The target was a carboxypeptidase regulatory-like domain-containing protein from Methanosarcinaceae, possibly a single domain of it: MVALAALIAIIPPPTKNMAVTIDSVCLNSASPNPGNTVIIDSTTANSPFAIDVELSVTDPDGYPVRDANVVLRGLGGVATSVTDDTGYCKLTTSNTTSGDEISLGANQNEGSMDLTISADGFYDYEKTNAVRIVRTT

The starting design was an 80-residue minibinder: SNSPYSDEFIEEQFKEMAKAAIEELKSLKTKEDKKDYRADQKVFLFGIIARRVLSKSLKSILDKHFVEMEKEMKKIIKAN

This is the structural model for those sequences.
């Protein structure tokens, strides 16, 4: 059996870093807010919920990085997306093929999600605690 | 796209990887371990679908197989 990972071996070696800006975060269906923190109330925190994250990726010269594979993971879920021609993507943790609903643990007032991004010709980008979830009360 | 392999070969390899992932998922004991494994496979297999070397039509086909795998994995986890 030939692993499909062998096809990845023809990818150009990395030569550049990515720069990443989190443009906004919010509860799913809420108005987006600048910054990296989603604030939820106690009723939302008692069950799985979804957030949306918008972000942009650029190369060292400030050009958009398209077709970058973006992964946001934590709080029991994984969300994935691919950047468009402007280097933009939207991640959602709705229960879909590209996302999973997330939750805080019982008696947890906060949690976070980690961001990883890969693109052909770039070093992998990793940011721990890229998105923060905070429960009021 | 610039892949040295045919679309048919790539599709078959992807299907075998999805099948193998489902079987490994079944072998794990706890719901937590199954959830972690599914998350790892989701990241890995989605990364393959996202590769620029794959044609748009092939990506659409692989996405359908990925969706089928995800449905089955969620069912197995729920039953645990």
């Amino acid at each position: 059996m030939v692993a499909l990972a062998a096809l990845i071996a023809i990818i150009p070696p990395p030569t550049k870093n990515m720069a990443v800006t989190i443009d906004s975060v919010c509860l799913n269906s809420a108005s987006p807010n600048p910054g990296n923190t989603v604030i939820i109330d106690s009723t939302t925190a008692n069950s799985p919920f979804a957030i949306d994250v918008e972000l942009s990726v650029t190369d060292p010269d400030g050009y958009p990085v398209r077709d970058a594979n973006v992964v946001l993971r934590g709080l029991g879920g994984v969300a994935t997306s691919v950047t468009d021609d402007t280097g933009y993507c939207k991640l959602t943790t709705s229960n879909t093929t590209s996302g999973d609903e997330i939750s805080l643990g019982a008696n947890q007032n906060e949690g976070s999600m980690d961001l990883t991004i890969s693109a052909d010709g770039f070093y992998d980008y990793e940011k721990t605690n890229a998105v923060r979830i905070v429960r009021t009360t | 796209s610039n892949s040295p392999y045919s679309d048919e070969f790539i599709e078959e390899q992807f299907k075998e990887m999805a099948k193998a992932a489902i079987e490994e998922l079944k072998s794990l004991k706890t719901k937590e371990d199954k959830k972690d494994y599914r998350a790892d496979q989701k990241v890995f297999l989605f990364g393959i679908i996202a590769r620029r070397v794959l044609s748009k039509s092939l990506k659409s086909i692989l996405d359908k197989h990925f969706v089928e795998m995800e449905k089955e994995m969620k069912k197995i986890i729920k039953a645990n």

All structures were computed, and every statement about binding comes from a prediction of the interface, with nothing measured.

In the starting model, the binder's second helix lay across the target's strands. Binder V43 rested on target V71, binder F46 covered target N69, T80, S81 and V82, and binder D40 paired with target R73. Binder R38 and K42 formed salt bridges to D100 in a target loop, while the binder's first helix and the loop before it met the target's helical L4 and L7. Each variant was built on the best design so far, called the parent.

## Variant 1: E16D and R51V

With E16D and R51V, the predicted association with the target seemed to deteriorate, and the starting design remained the parent. Binder R51, in the second helix, had lain against target I8 and I11 and formed a salt bridge with D120. Binder E16 had no consistent contact. Valine lacks both the reach and the charge of arginine, a plausible cause, although the variant could not be placed reliably.

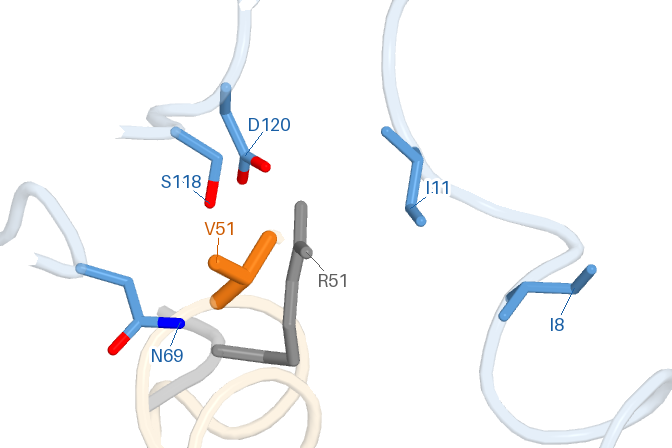
R51V beside target I8, I11, N69, S118 and D120, with the old side chain in gray, the new one in orange and target residues in blue. These views use one predicted model apiece and draw its polar contacts as dashes; the text counts only contacts that most of the models share.

## Variant 2: Y5F and V43A

The Y5F and V43A variant was compared with the parent, and its predicted binding was judged worse. Binder Y5 had touched target L7, and binder V43 had covered target V71. The replacements removed a hydroxyl from one and most of the side chain from the other. Alanine may have left a gap over V71, but no dependable pose emerged to check this. Neither was kept.

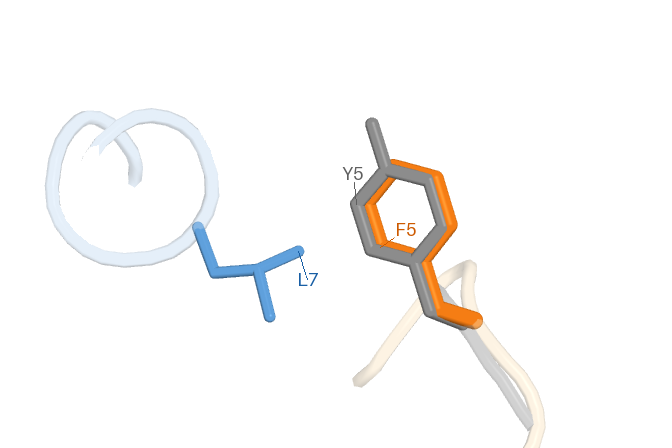
Y5F near target L7, with the variant overlaid on the parent's pose.

## Variant 3: I61K and E70Q

The binder with I61K and E70Q was expected to bind about as avidly as the parent, which stayed in place. In the binder's third helix, position 61 had no lasting contact before or after, and position 70 lost only a glancing one with target T97. Other contacts shifted, mainly around target A3, L4 and L7, with no apparent net effect.

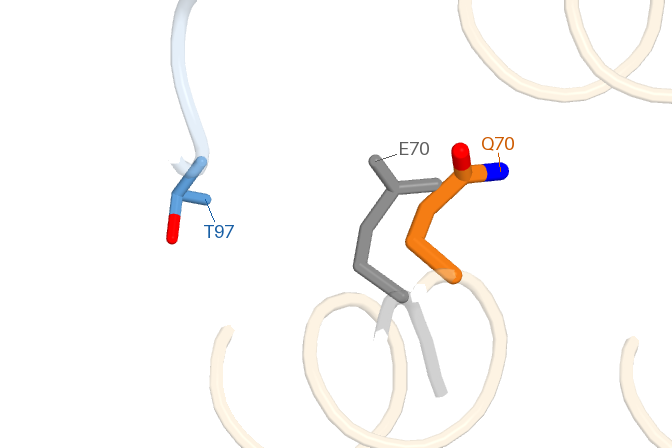
E70Q and target T97.

## Variant 4: I10V and F46M

After I10V and F46M, the binder showed rough parity with the parent in predicted affinity, and the pair was not adopted. Binder V10 still reached target L7. Binder M46 only grazed target N69, T80 and V82, where the aromatic ring had made fuller contact. A new salt bridge from binder K59 to target D67 may have offset the looser packing.

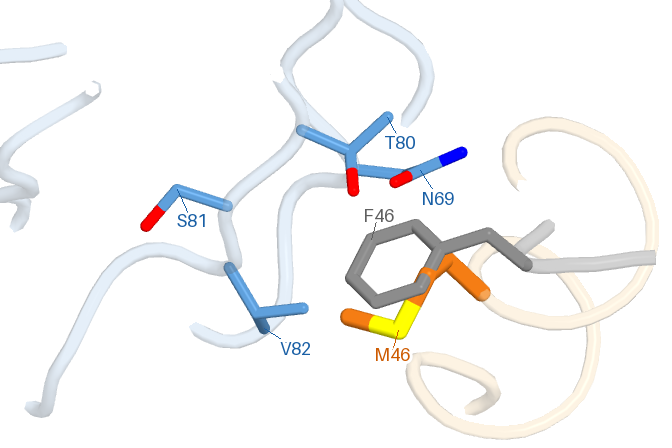
F46M with target N69, T80, S81 and V82.

## Variant 5: D40E and I61K

The modelled interface after D40E and I61K was plausibly less stable, so the parent stood. Binder D40 had formed a salt bridge with target R73, and the variant had no trustworthy pose. Because I61K had been tolerated alongside E70Q, suspicion fell on D40E. Glutamate keeps the charge, but its extra methylene may have put the carboxylate out of position.

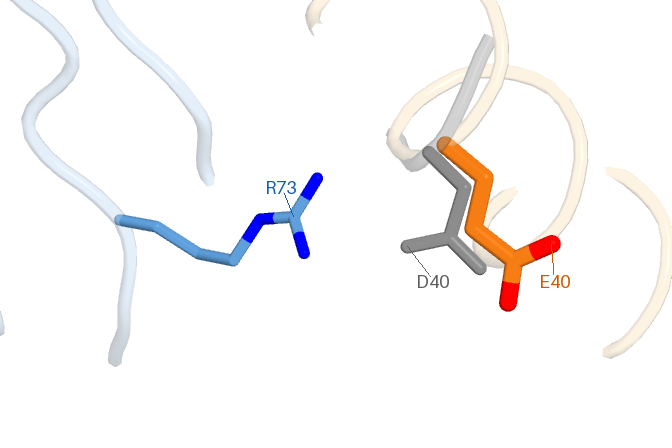
D40E beside target R73.

## Variant 6: F9I and Q13E

With F9I and Q13E, the predicted association seemed to hold. In the binder's first helix, Q13 had only brushed the target's N-terminus, whereas E13 lay against M1 through L4 and hydrogen-bonded to their backbone. Binder I9 made a marginal contact with target A3. A carboxylate suits the exposed amides at the start of a helix, yet the added contacts brought no clear advantage, and the parent was retained.

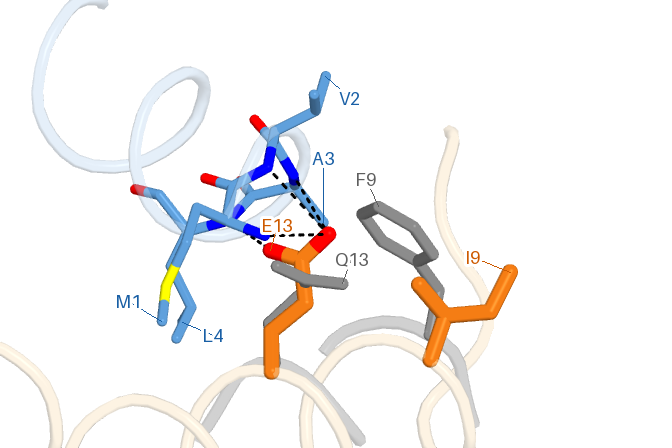
Q13E and F9I with target M1, V2, A3 and L4.

## Variant 7: D40Y and V43T

The D40Y and V43T variant was set against the parent, and its computed binding was judged far worse. It could not be positioned with confidence and was dropped. Tyrosine removed the charge that had paired with target R73, while threonine put a hydroxyl where binder V43 had met the nonpolar target V71. Either change could have been costly.

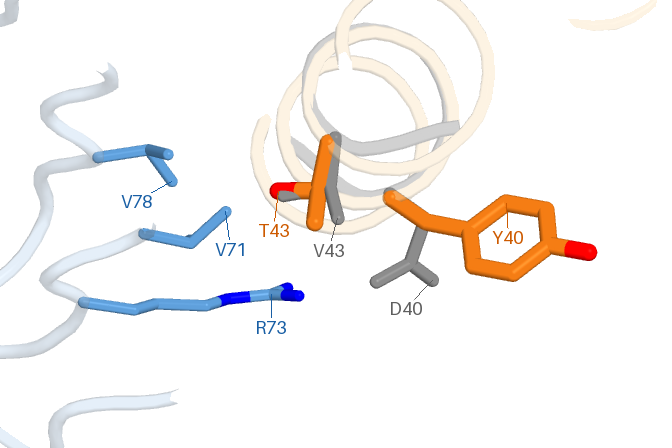
V43T and D40Y overlaid on the parent's pose, near target V71, R73 and V78.

## Variant 8: A39L and F44E

The binder with A39L and F44E was expected to bind more avidly than the parent. In the second helix, A39 had scarcely reached target R73 and V78, whereas L39 settled against G77 and V78. Glycine leaves a strand's surface open, which may suit a larger hydrophobic partner. Binder position 44 had no persistent contact in either form, though an indirect contribution remained possible, and binder L54 gained contact with target I8. Both replacements were carried forward.

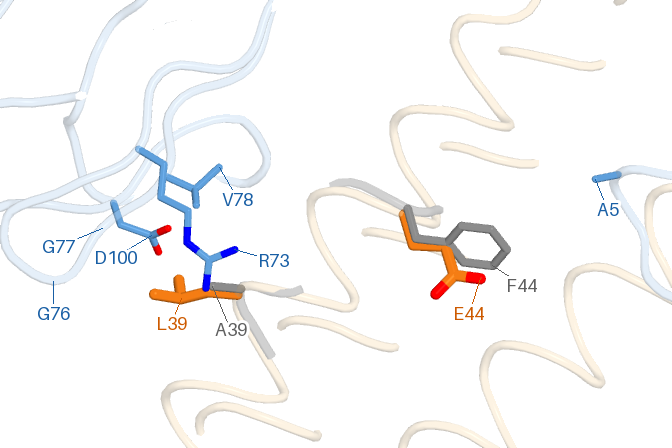
A39L and F44E with target A5, R73, G76, G77, V78 and D100.

## Variant 9: Y5K and K42R

After Y5K and K42R, the binder showed a large loss in predicted affinity, and both were discarded. Binder K42 had lain against target V78 and S98, hydrogen-bonded to the backbone of T97 and G99, and paired with D100. Arginine's broader head may not fit that arrangement. However, Y5K also removed the ring that touched target L7, and no reliable pose was available to separate the effects.

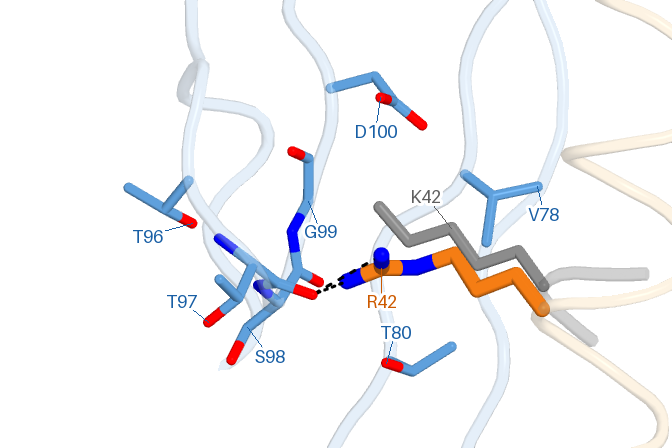
K42R among target V78, T80 and T96 through D100.

## Variant 10: F9L and E70P

The modelled interface after F9L and E70P was plausibly far less stable, leaving the parent unchanged. In that parent, binder F9 rested on target L7, and binder E70 only skimmed target T97. The variant's placement was uncertain. Proline may have disrupted the third helix, a hazard even where direct contact is slight, though the loss of the F9 ring could also have mattered.

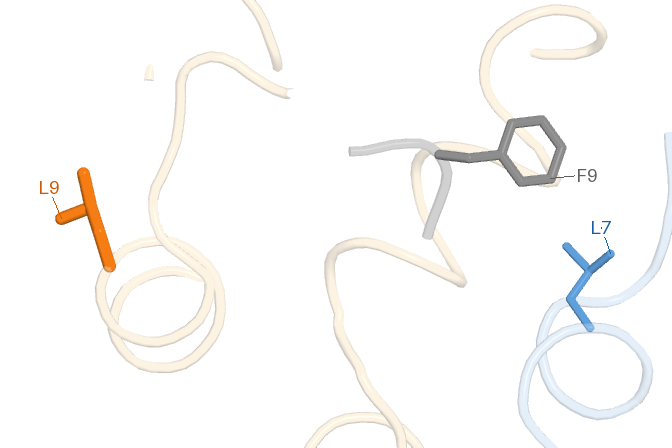
F9L near target L7, superimposed on the parent's pose.

## Variant 11: R38K and V43L

With R38K and V43L, the predicted association seemed to deteriorate sharply, and neither was kept. Binder R38 had paired with target D100, and binder V43 had sat against target V71 and V78. Lysine offers less reach and fewer hydrogen bonds than arginine, while leucine may have crowded the strands. Both explanations were inferences, since this chemically conservative pair gave no credible pose.

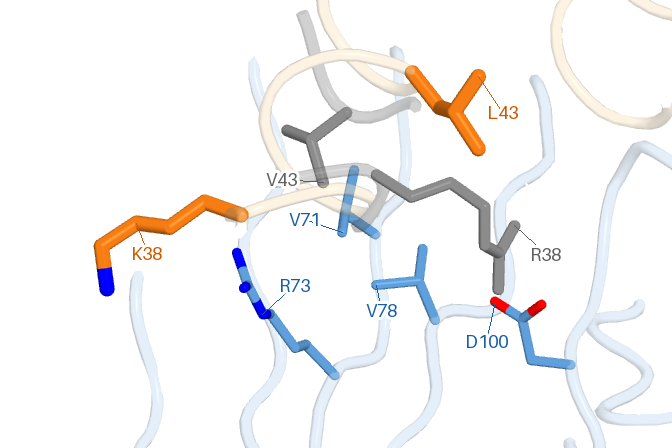
V43L and R38K laid onto the parent's pose, with target V71, R73, V78 and D100.

## Variant 12: Q13L and R52E

The Q13L and R52E variant was judged far worse than the parent in predicted binding and was set aside. Binder Q13 had contacted target L4 and L7. Binder R52, in the loop after the second helix, had bonded to the backbone of target R66, despite their like charges, and paired with D67. Glutamate might have been repelled by D67, but the pose was unresolved and Q13L could not be cleared.

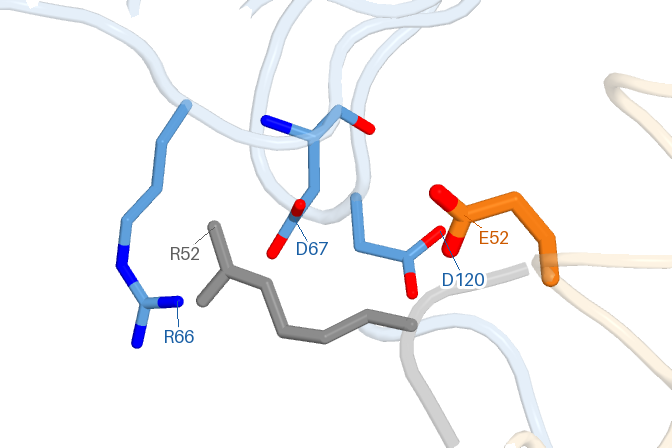
R52E overlaid on the parent's pose, near target R66, D67 and D120.

## Variant 13: D36Q and K42Y

The binder with D36Q and K42Y was expected to bind far less avidly than the parent, which was retained. Binder D36 had made only light contact with target R73, so K42Y seemed the likelier cause. Tyrosine cannot reproduce lysine's charged interactions with the target loop around D100. As with K42R, no convincing pose emerged, and a second replacement clouded the attribution.

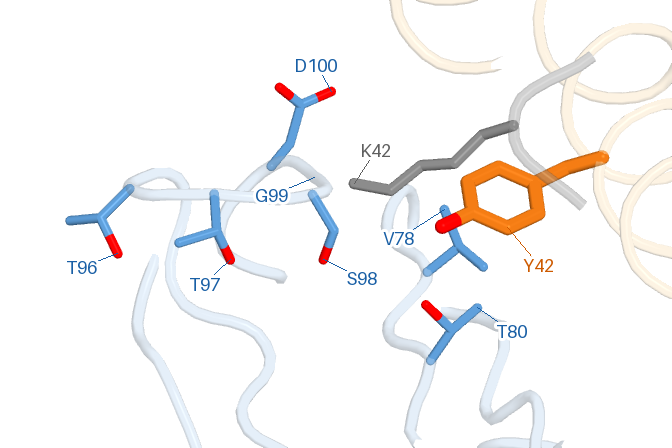
K42Y with target V78, T80 and the loop from T96 to D100.

## Variant 14: L39A and F46G

After L39A and F46G, the binder showed a loss in predicted affinity, so it kept L39 and F46. Binder A39 touched target R73 and V78 but no longer G77, and G46 retained just a trace of contact with target N69. Binder K42 also lost its bonds to target G99 and D100. New contacts, including binder K59 with target D67, apparently did not make up for the thinner packing, and glycine may also have loosened the helix.

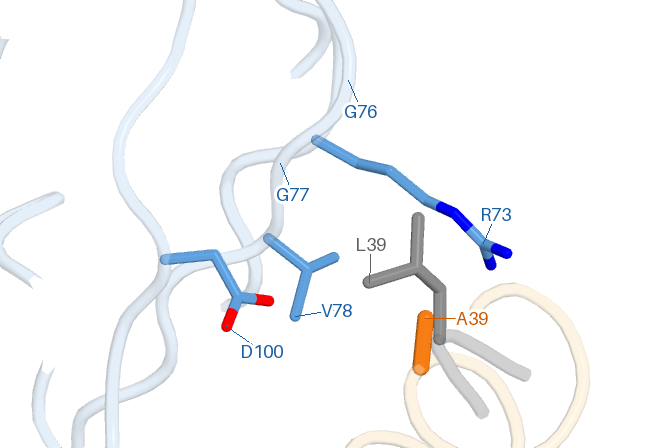
L39A beside target R73, G76, G77, V78 and D100.

## Variant 15: Q13K and R52K

The modelled interface after Q13K and R52K was plausibly more stable, and this variant became the parent. Binder K13 gave up the contacts with target L4 and L7. Binder K52 lay against target D67 without the earlier salt bridge or the backbone bond to R66. These losses did not explain the gain. Relief of the repulsion from target R66 might, as might the new contacts from binder K42 to target G99 and the T96 backbone.

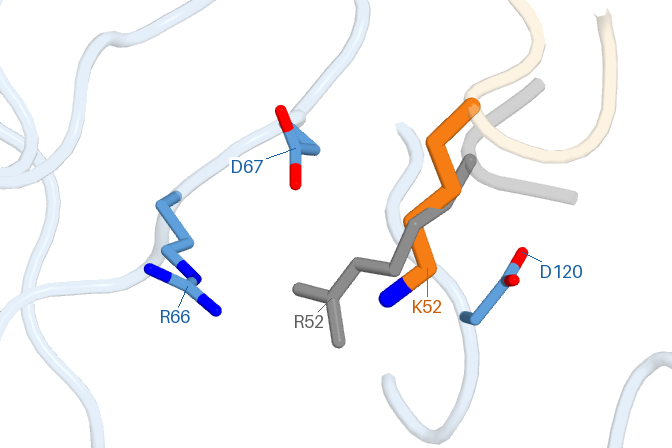
R52K with target R66, D67 and D120.

## Variant 16: S3L and I61V

With S3L and I61V, the predicted association seemed to weaken, and the pair was not carried forward. In the binder's opening loop, S3 had grazed target L7, while L3 rested against I8. Binder position 61 still had no regular target partner. The contacts offered no clear explanation, though valine might have altered packing within the binder.

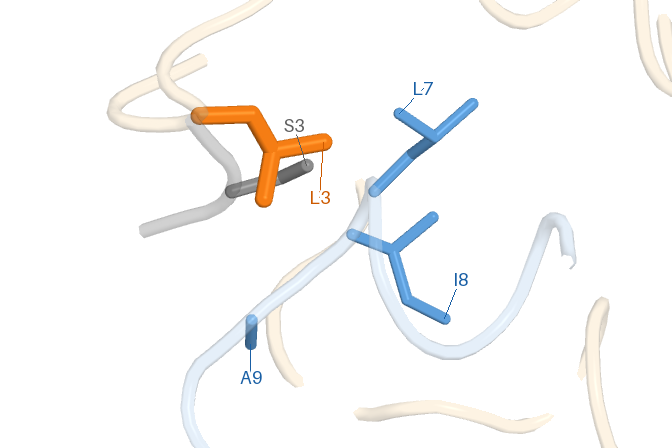
S3L near target L7, I8 and A9.

## Variant 17: A50T and K52L

The A50T and K52L variant was compared with the parent, and its predicted binding was judged better. Binder A50 had simply touched target N69, whereas T50 hydrogen-bonded to it. Binder position 52 moved from target D67 to the hydrophobic L7 and I8, a natural match for leucine. Binder F46 also reached target V71, while binder K42 lost its bond to the target T97 backbone. Either replacement could have driven the gain, and both were kept.

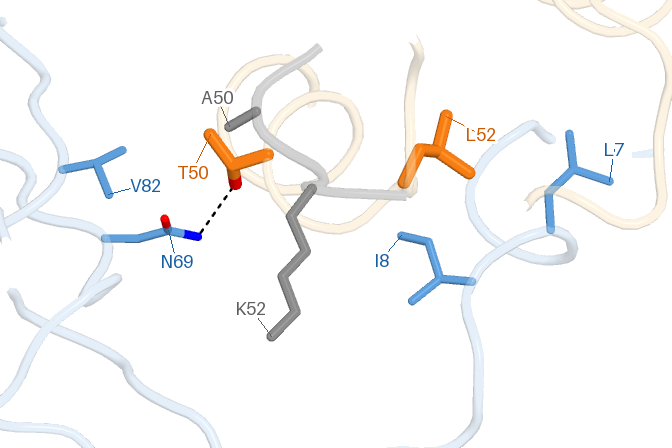
K52L and A50T with target L7, I8, N69 and V82, the old binder overlaid on the new pose.

## Variant 18: D36E and S57K

The binder with D36E and S57K was expected to bind more avidly than the parent, and it took the parent's place. Binder D36 had hardly reached target R73, but E36 formed a salt bridge with it, presumably because of the longer side chain. Binder position 57, in the third helix, made no sustained contact as serine or lysine. The bridge was the more visible explanation, although D36E was never tested alone.

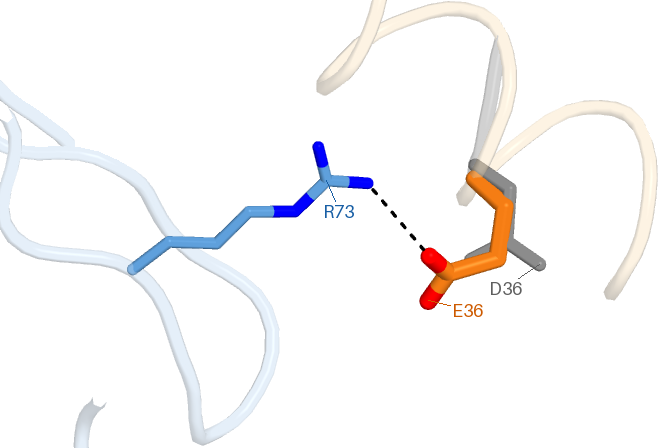
D36E beside target R73.

## Variant 19: S3L and F66L

After S3L and F66L, the binder showed a large drop in predicted affinity, and the parent stood. Binder F66 had rested against target T97, and leucine lost that contact. Binder K42 also lost its hydrogen bonds to the backbone of target T96 and G99, suggesting that the ring had helped position this loop. Binder L3 and K13 gained contacts with target L7 and L4, respectively. S3L had now appeared in two unfavorable variants, so it may have shared the blame.

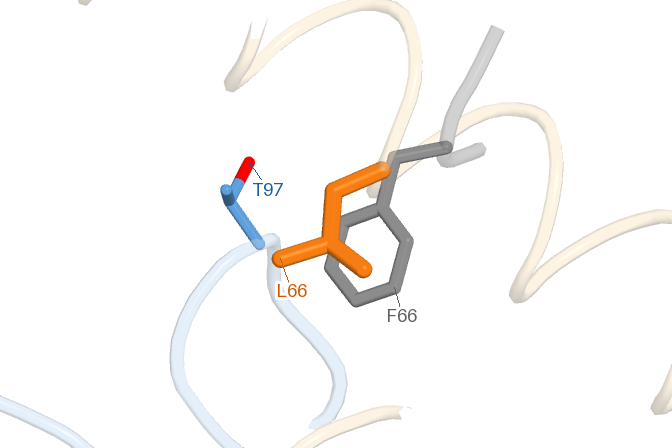
F66L and target T97.

## The resulting design

The best design was variant 18, whose predicted binding was far better than that of the start: SNSPYSDEFIEEKFKEMAKAAIEELKSLKTKEDKKEYRLDQKVELFGIITRLVLSKKLKSILDKHFVEMEKEMKKIIKAN

It carried Q13K, D36E, A39L, F44E, A50T, R52L and S57K, and its interface was modelled with confidence. In that model, binder K13 lay against target L7 and binder E44 against target M1, contacts not seen when those residues were introduced. Binder R51 still covered target I8 and I11 and now hydrogen-bonded to S118.

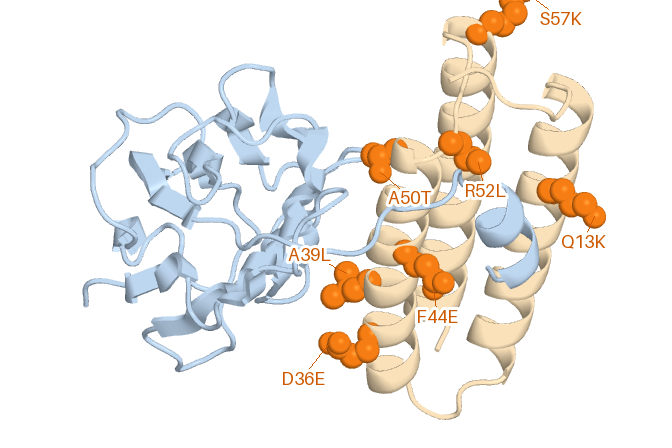
The whole final complex, with the target in pale blue, the binder in pale orange and side chains that differ from the start as orange spheres.

## What the predictions favored

The predictions favored a second helix that laid fitted hydrophobic side chains on the target's strands: leucine at binder position 39 over target G77 and V78, valine at 43 over V71, and a large residue at 46 over N69 and T80 through V82. Polar partners flanked this core. Binder E36 and D40 paired with target R73, binder R38 and K42 engaged target D100, and binder T50 bonded to target N69. Binder K42 also held the backbone of the target loop, with aromatic binder F66 against target T97. The target's nonpolar N-terminal stretch was met by binder Y5, F14, M17, I48 and L52 and the long side chain of R51.

Because replacements came in pairs, the cautions were tentative. The predictions disfavored variants that altered binder Y5, R38, D40, V43 or K42, even conservatively, or that cut back R51 or F66. They also disfavored those with leucine at binder position 3, glycine at 46, glutamate at 52 or proline at 70. The favored designs left the central contacts intact and added packing, a hydrogen bond or a salt bridge around their edges.